The target is a lipid/polyisoprenoid-binding YceI-like domain-containing protein. Its site combines a helical stretch rich in charged residues with nearby loops that carry several hydrophobic side chains.

Target sequence: MKKTLLLFLLLLSNTINAQEKMTTTNGVIIFEASIPFFEAVAAKNETLTCVLKTKKGTISFVTSIKTFRFKRALMEEHFNENYLESDRYPKAAFKGLIEKFDLKDIDPTPKDYYIKGKMTIHGKSRNIRIVAQIKKAIKGIELTSNFTLNTDDFNIEIPFIVRSKISKKVAVSVYSNLQ

The starting design is a 94-residue helical minibinder: MAARRFLELYREYQRLVDELDEANDRYGKDSPEYKEVYRRIKELVERMVRVARESEELRELIGDAENIYNNIMAILAFPGPFGQKLEKLVAESQ

Predicted complex (target, then binder):
Amino acid sequence: MKKTLLLFLLLLSNTINAQEKMTTTNGVIIFEASIPFFEAVAAKNETLTCVLKTKKGTISFVTSIKTFRFKRALMEEHFNENYLESDRYPKAAFKGLIEKFDLKDIDPTPKDYYIKGKMTIHGKSRNIRIVAQIKKAIKGIELTSNFTLNTDDFNIEIPFIVRSKISKKVAVSVYSNLQ
Amino acid sequence: MAARRFLELYREYQRLVDELDEANDRYGKDSPEYKEVYRRIKELVERMVRVARESEELRELIGDAENIYNNIMAILAFPGPFGQKLEKLVAESQ
């Protein structure tokens, strides 16, 4: 009796702790560095890990560079080998704080939040502040964000010959359903 | 002459890129089939580099940077109007 009740209470405690920490491992990143009238330069990553600690409002994102998918395989190889050097710098990461975050304020109507943190790409780190929309979903919460990164800030060199065809200002869209 | 040889290599490249996409779709990027096509592309680029170094006109079109290999790889990945410019160069050299 007491051992069975203790195990049940331990299982309940784990459930309560899961509510303090909301996560996903299948978040989505889309980026685009296209210039009008040239070939599309865009990729999608569906393996974004996101962890939100709901009491402090701290949030982290991590993904593998090698899981970005391009429409053309050669473009994907070039991205990994020549631009991001993914064998040497295998991950992109962001760690930050959602300003004025309170889980109790989240409802089905999207609400804007500033997120201040450190972005690390290609072995370089930059402090940035982005805007995300957070809303209550059927399960958990839904986070979306659209922002711009500059390849120069991360020492990602665009060769001169293709510089007019690839934007240094990269549009990034993030989607995560955290549970 | 160098321009025509480069154009022939560029056309072979276009076929190999389609093969790379097919190998990726059918076998995946970790497959020996994919890796073999990618190896052939890299060998082709080395040949294109050697031909490009023989011609000032090709170097002007490609960029005479310290890393002409990477310039060719970038052009091949993001060609834009490069093929049309190359065909025009070949026509003007005849």

All structures and outcomes here are computed, and none has been confirmed by experiment. Each round changes the reference, meaning the best design so far, and is compared with it.

The first round tries Lys29Ile + Ile41Leu. Binder Lys29, in a loop, forms salt bridges with target Glu76 and Glu77, while Ile41 in binder helix 2 only grazes target Leu74. Scoring the pair suggests far poorer predicted binding. The variant has no reliable placement on the target. Removing a positive charge beside two glutamates is a plausible cause, though the two changes are not separated.

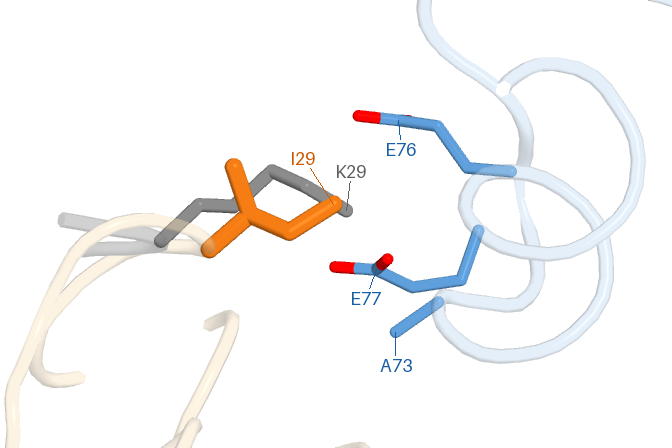
Lys29Ile near target Glu76 and Glu77, with the old side chain in gray, the new one in orange and target residues in blue. In every panel, a dashed line is a polar contact in that particular model; the discussion ignores those that don't recur across predictions.

Next comes Tyr38Lys + Pro81Glu. Tyr38, in binder helix 2, rests against target Glu77 and hydrogen bonds to target Glu81; the binder's loop residue Pro81 brushes target Phe38 and Lys165. The predicted binding outlook is likely neutral. Lys38 forms salt bridges with both glutamates, which may compensate for the lost tyrosine, while the binder's new Glu81 finds no lasting partner.

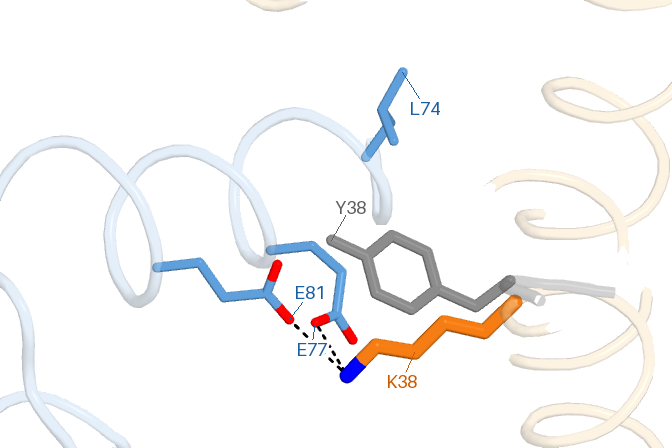
Tyr38Lys with target Leu74, Glu77 and Glu81.

Leu61Phe + Ile75Thr alters two binder residues near target Ile161: Leu61 in helix 3 just reaches it, and Ile75 in helix 4 lies against it. When introduced into this binder, the pair is predicted to have little effect on binding. Both new residues keep those contacts, suggesting that position 75 can accept a smaller, more polar side chain.

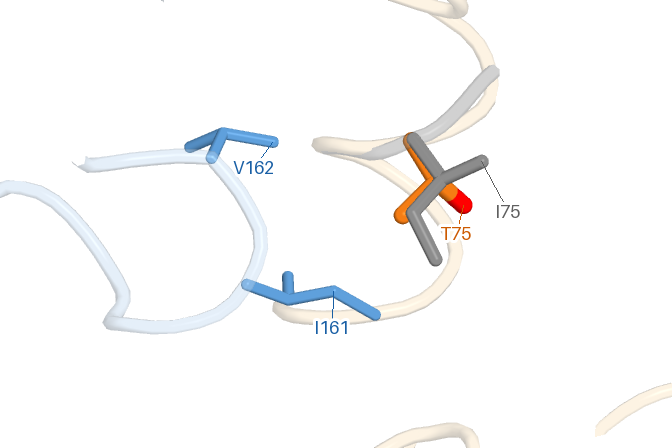
Ile75Thr beside target Ile161 and Val162.

The fourth round tests Leu20Arg + Met73Leu. Leu20, in binder helix 1, sits against target Ala73 and Leu74, and Met73, in binder helix 4, meets target His78. Scoring these changes predicts much poorer binding. No dependable complex emerges. Arginine probably suits the nonpolar patch badly, since burying a charge is costly, but Met73Leu may contribute.

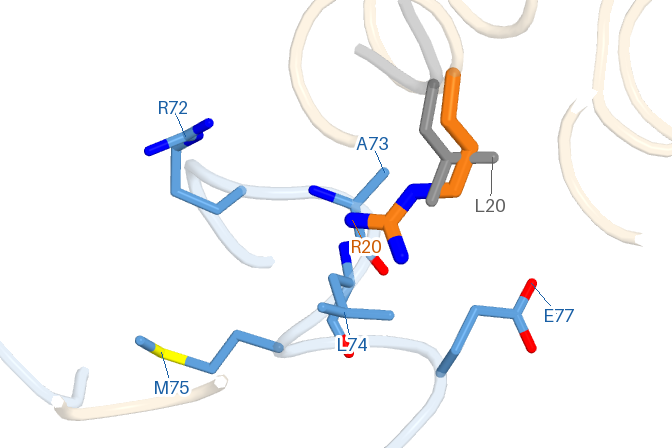
Leu20Arg, with the variant laid onto the earlier design's pose, near target Arg72, Ala73 and Leu74.

Phe78Ser + Pro79Asn changes the binder loop after helix 4. Phe78 nestles among target Val41, Met75, Tyr83 and Ile166, and both loop residues hydrogen bond through their backbones to target Lys165. The computed outlook for binding is likely neutral. Ser78 only skims target Glu39 and Lys165, and Asn79 skims target Glu39 and Arg72. Binder Asn70 gains a hydrogen bond to target Asn82, but the contacts do not explain why losing so much packing costs so little.

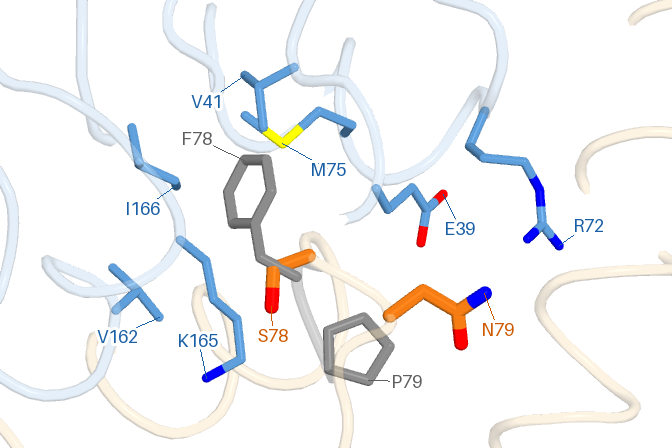
Phe78Ser + Pro79Asn among target Glu39, Val41, Met75, Lys165 and Ile166.

The sixth round makes Asp21Glu + Met73Thr. Asp21, in binder helix 1, forms a salt bridge with target Arg72 and a hydrogen bond to the backbone of target Ala73; binder Met73 contacts target His78. Introduced together, the changes are expected to impair binding. Glu21 keeps the hydrogen bond, but both it and binder Asp18 are left without salt bridges to Arg72, and Thr73 scarcely reaches His78. The longer acid may upset a close fit, although either change could be responsible.

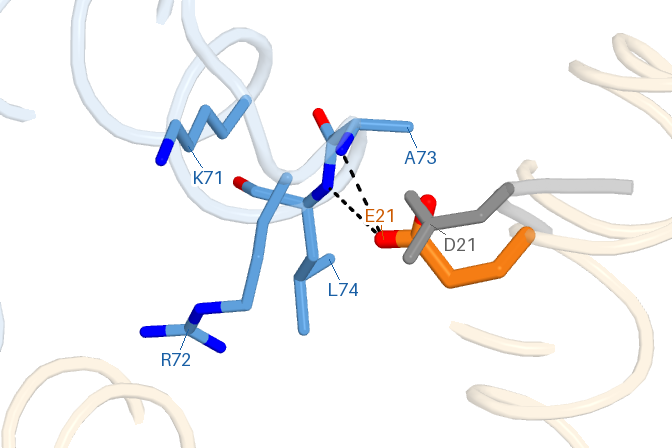
Asp21Glu beside target Arg72 and Ala73.

Ile75Leu revisits the binder helix 4 residue lying against target Ile161. Scoring it suggests essentially unchanged binding in the model. Leucine keeps that contact, as threonine did, so the exact side-chain shape seems to matter little here.

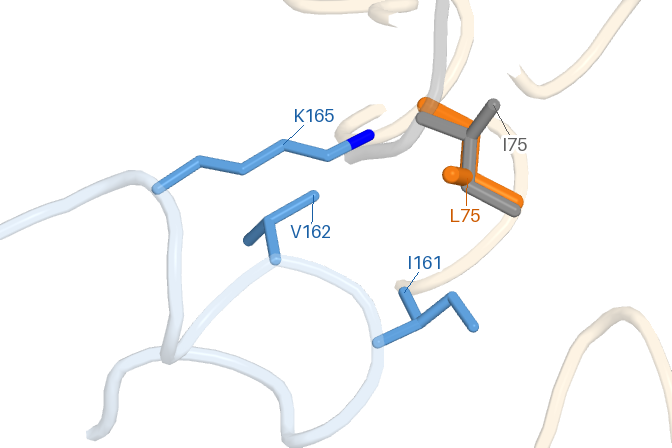
Ile75Leu with target Ile161, Val162 and Lys165.

Tyr38Asn + Pro79Trp replaces the binder tyrosine that meets target Glu77 and Glu81, along with the proline whose backbone bonds to target Lys165. The predicted binding outlook is strongly negative. The variant cannot be placed with confidence. Asparagine may be too short to reach the glutamates, or tryptophan too bulky for the loop; this round cannot distinguish the two.

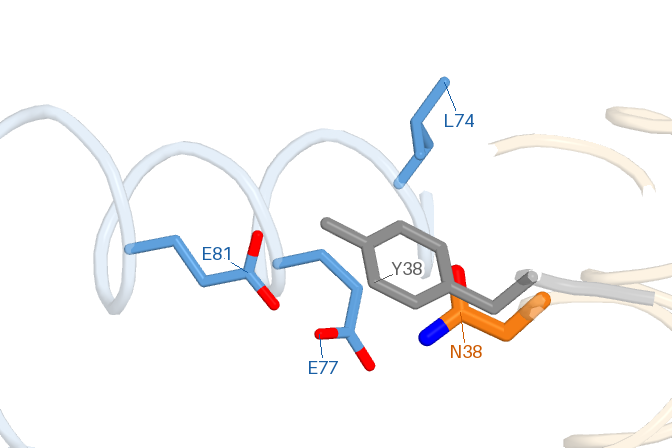
Tyr38Asn near target Leu74, Glu77 and Glu81.

The ninth round tries Asn71Ile in binder helix 4, where the asparagine leans on target Ile161. In this binder, the change has no clear effect on predicted binding. Ile71 only grazes target Pro159 and Ile161, while contacts elsewhere are both gained and lost. Added hydrophobicity probably offers little unless the side chain fits snugly.

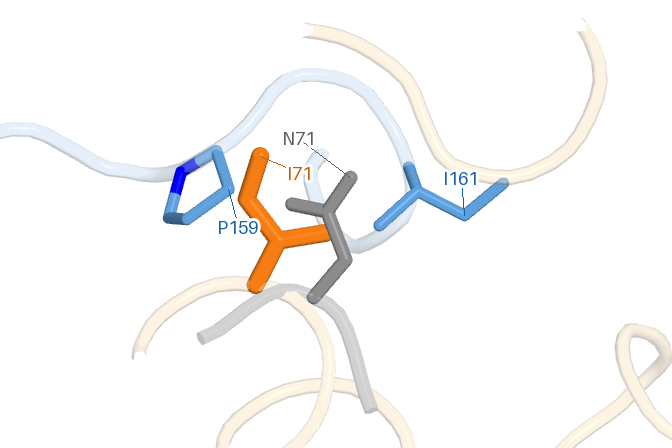
Asn71Ile beside target Pro159 and Ile161.

Asn70Arg changes the neighboring helix 4 residue, which has no stable target contact in the reference, still the starting design. Scoring the change suggests better predicted binding, and this variant becomes the reference. Arg70 forms a salt bridge with target Glu157, hydrogen bonds to the backbones of target Asn82 and Glu157, and lies along target Pro159. Arginine's length and multiple hydrogen bond donors likely let it engage groups that asparagine cannot span. Binder Met73 loses its contact with target His78, which therefore appears dispensable.

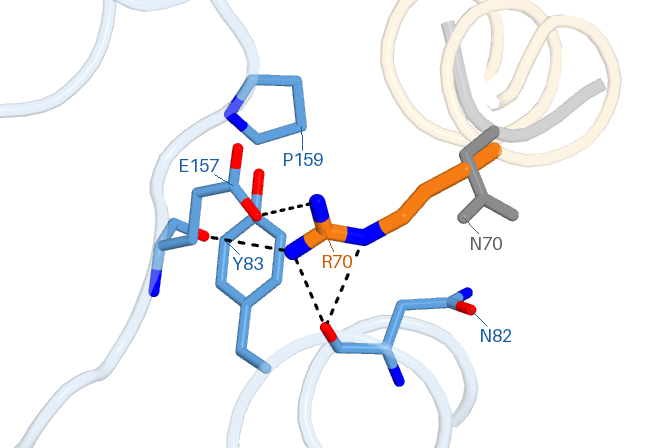
Asn70Arg with target Asn82, Tyr83, Glu157 and Pro159.

With Arg70 in place, the next round adds Val17Ala + Phe78Leu. Val17, in binder helix 1, lightly touches target Arg72 and Leu74. Binder Phe78 now contacts target Val41, Met75, His78 and Ile166, and its backbone bonds to target Lys165. The modelled binding outlook is likely positive, and both changes join the reference. Leu78 keeps the backbone bond and fits against target Glu39, Val41, Met75, Lys165 and Ile166. Binder Ala77 gains contact with target Met75, while Ala17 just brushes target Arg72. Leucine may let the loop settle more comfortably, but neither change is tested alone, and the earlier serine result argues against a strict need for bulk at position 78.

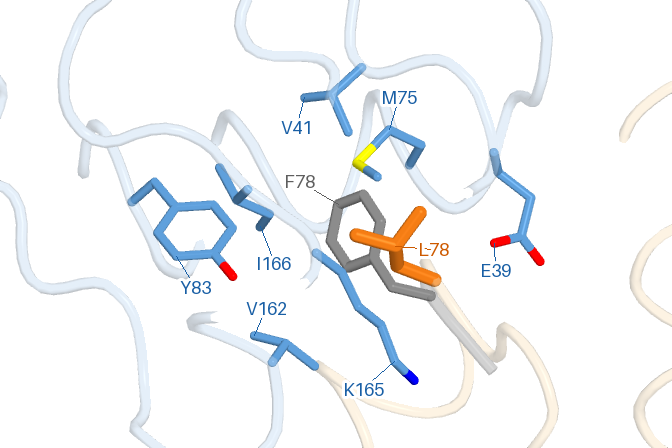
Phe78Leu among target Glu39, Val41, Met75, Lys165 and Ile166.

Phe82Tyr adds a hydroxyl to a residue in binder helix 5 that has no persistent target contact. When introduced into the reference, it is predicted to impair binding. Tyr82 touches target Ile161 and hydrogen bonds to its backbone, so the contacts do not account for the decline. One possibility is that the new bond fails to repay the cost of stripping water from the polar groups.

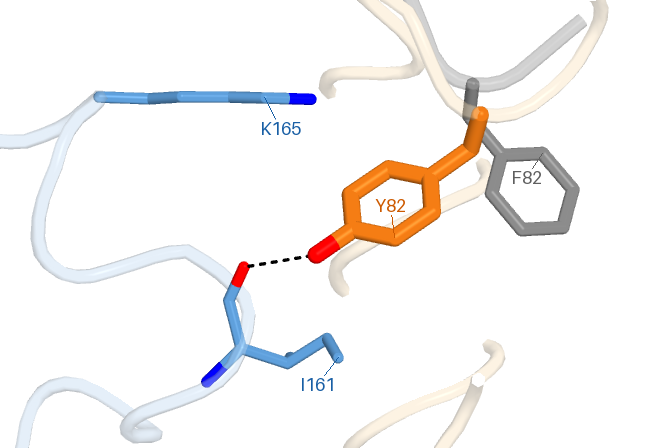
Phe82Tyr near target Ile161 and Lys165.

Tyr38Glu returns to the binder tyrosine that rests on target Glu77 and bonds to target Glu81. Scoring this change points to poorer predicted binding. Glu38 puts a negative charge close to Glu77, the hydrogen bond disappears, and binder Lys29 loses its salt bridge to Glu77. Repulsion is the likely reason, consistent with lysine being tolerated at the same position.

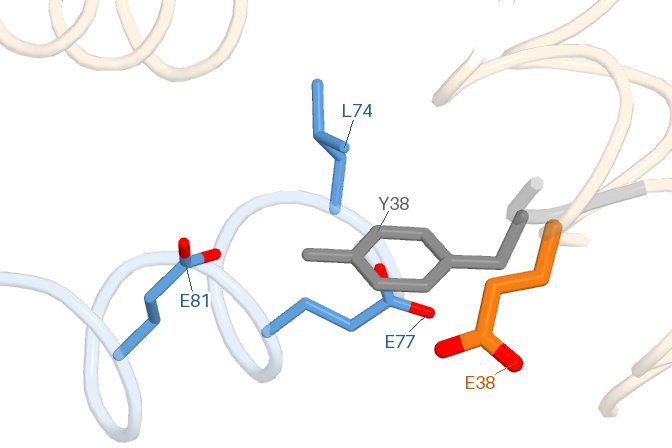
Tyr38Glu with target Leu74, Glu77 and Glu81.

The fourteenth round combines Pro79Lys + Phe82Tyr. Binder Pro79 bonds through its backbone to target Lys165, whereas binder Phe82 has no regular partner. The computed binding outlook is likely negative. Lys79 contacts target Glu39 and Arg72, bringing its charge near the arginine's, and Tyr82 again bonds to target Ile161. Binder Leu78 loses its packing with target Glu39 and Val41 and its backbone bond to Lys165. The loop may be disturbed, but Phe82Tyr is unfavorable alone, so lysine's share is uncertain.

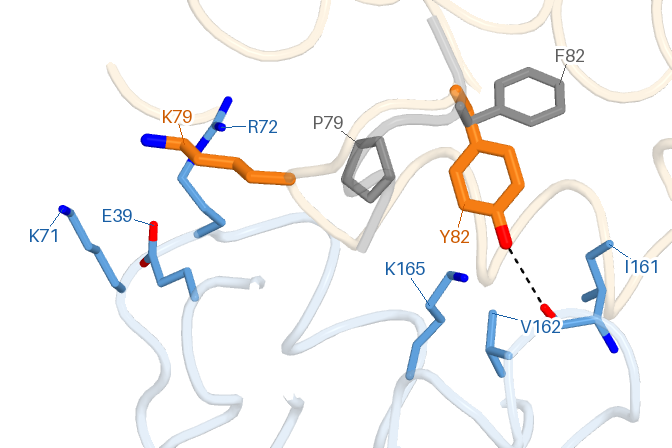
Pro79Lys + Phe82Tyr, with the old binder laid onto the new pose, near target Glu39, Arg72, Ile161 and Lys165.

Asn71Gln + Phe82Tyr lengthens the binder side chain leaning on target Ile161 and again alters the unengaged Phe82. Placed in this binder, the pair is expected to weaken binding. Both new residues contact Ile161 and hydrogen bond to its backbone. Every variant containing Tyr82 falls behind the reference, making it the likelier cause, and glutamine's extra bond does not rescue it.

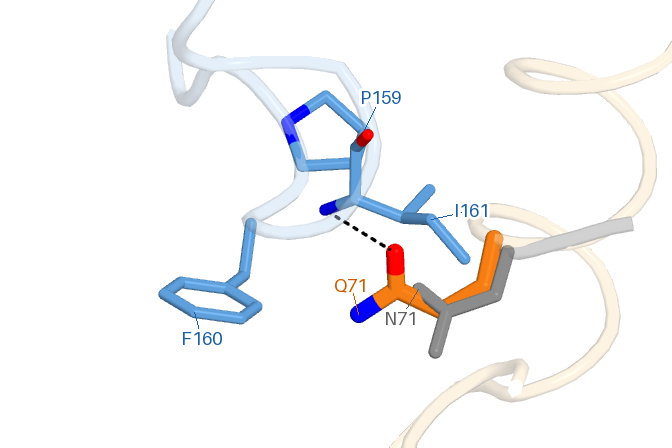
Asn71Gln beside target Pro159, Phe160 and Ile161.

The sixteenth round tests Asp21Glu + Arg70Tyr. Binder Asp21 pairs with target Arg72, while binder Arg70 pairs with target Glu157 and bonds to the target backbone there and at Asn82. Scoring the pair predicts far poorer binding. Tyr70 lies against target Asn82, Tyr83 and Pro159 and keeps the bond to Glu157's backbone, but cannot form the salt bridge. As in the sixth round, both salt bridges to Arg72 vanish. Losing charge pairs at two separate places probably explains the large drop, though neither change is isolated.

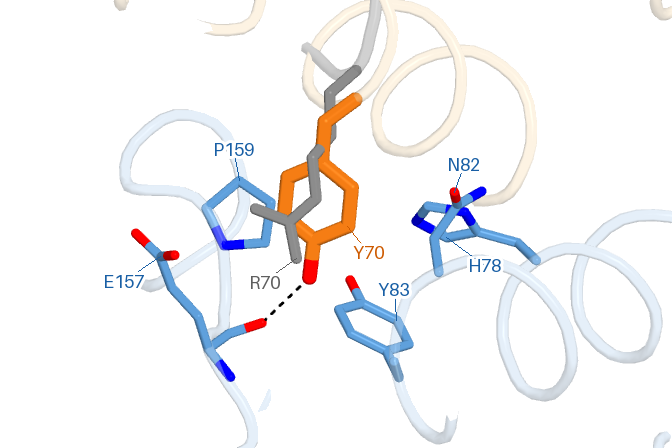
Arg70Tyr with target Asn82, Tyr83, Glu157 and Pro159.

The best design comes from the eleventh round and carries Val17Ala + Asn70Arg + Phe78Leu. Its interface is confidently modelled, and its predicted binding is far better than that of the starting design.

Final sequence: MAARRFLELYREYQRLADELDEANDRYGKDSPEYKEVYRRIKELVERMVRVARESEELRELIGDAENIYRNIMAILALPGPFGQKLEKLVAESQ

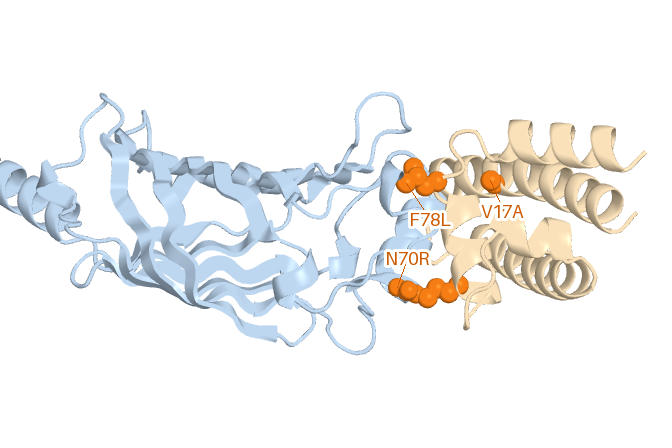
The whole final complex, with the target in pale blue, the binder in pale orange and the side chains that differ from the start as orange spheres.

Against this target, the predictions favor well-placed charges around modest hydrophobic contacts. The clearest preference is for arginine at binder position 70, reaching target Glu157 and nearby backbone. The favored design also keeps aspartates at binder positions 18 and 21 for target Arg72, while binder Lys29, Tyr34, Tyr38 and Lys42 offer positive charges and hydrogen bond donors to target Glu76, Glu77 and Glu81.

For nonpolar contact, binder Tyr13 and Leu20 cover target Leu74, and binder Ala74 and Ile75 meet target Val162 and Ile161, with some latitude at positions 71 and 75. Leucine at binder position 78, favored together with Ala17, fits among target Val41, Met75 and Ile166.

The predictions disfavor an acid at binder position 38 and tyrosine at 82. On the weaker evidence of paired changes, they also discourage lengthening Asp21, putting a charge at 20, removing the charge at 29 or 70, and combining a short side chain at 38 with a bulky one at 79.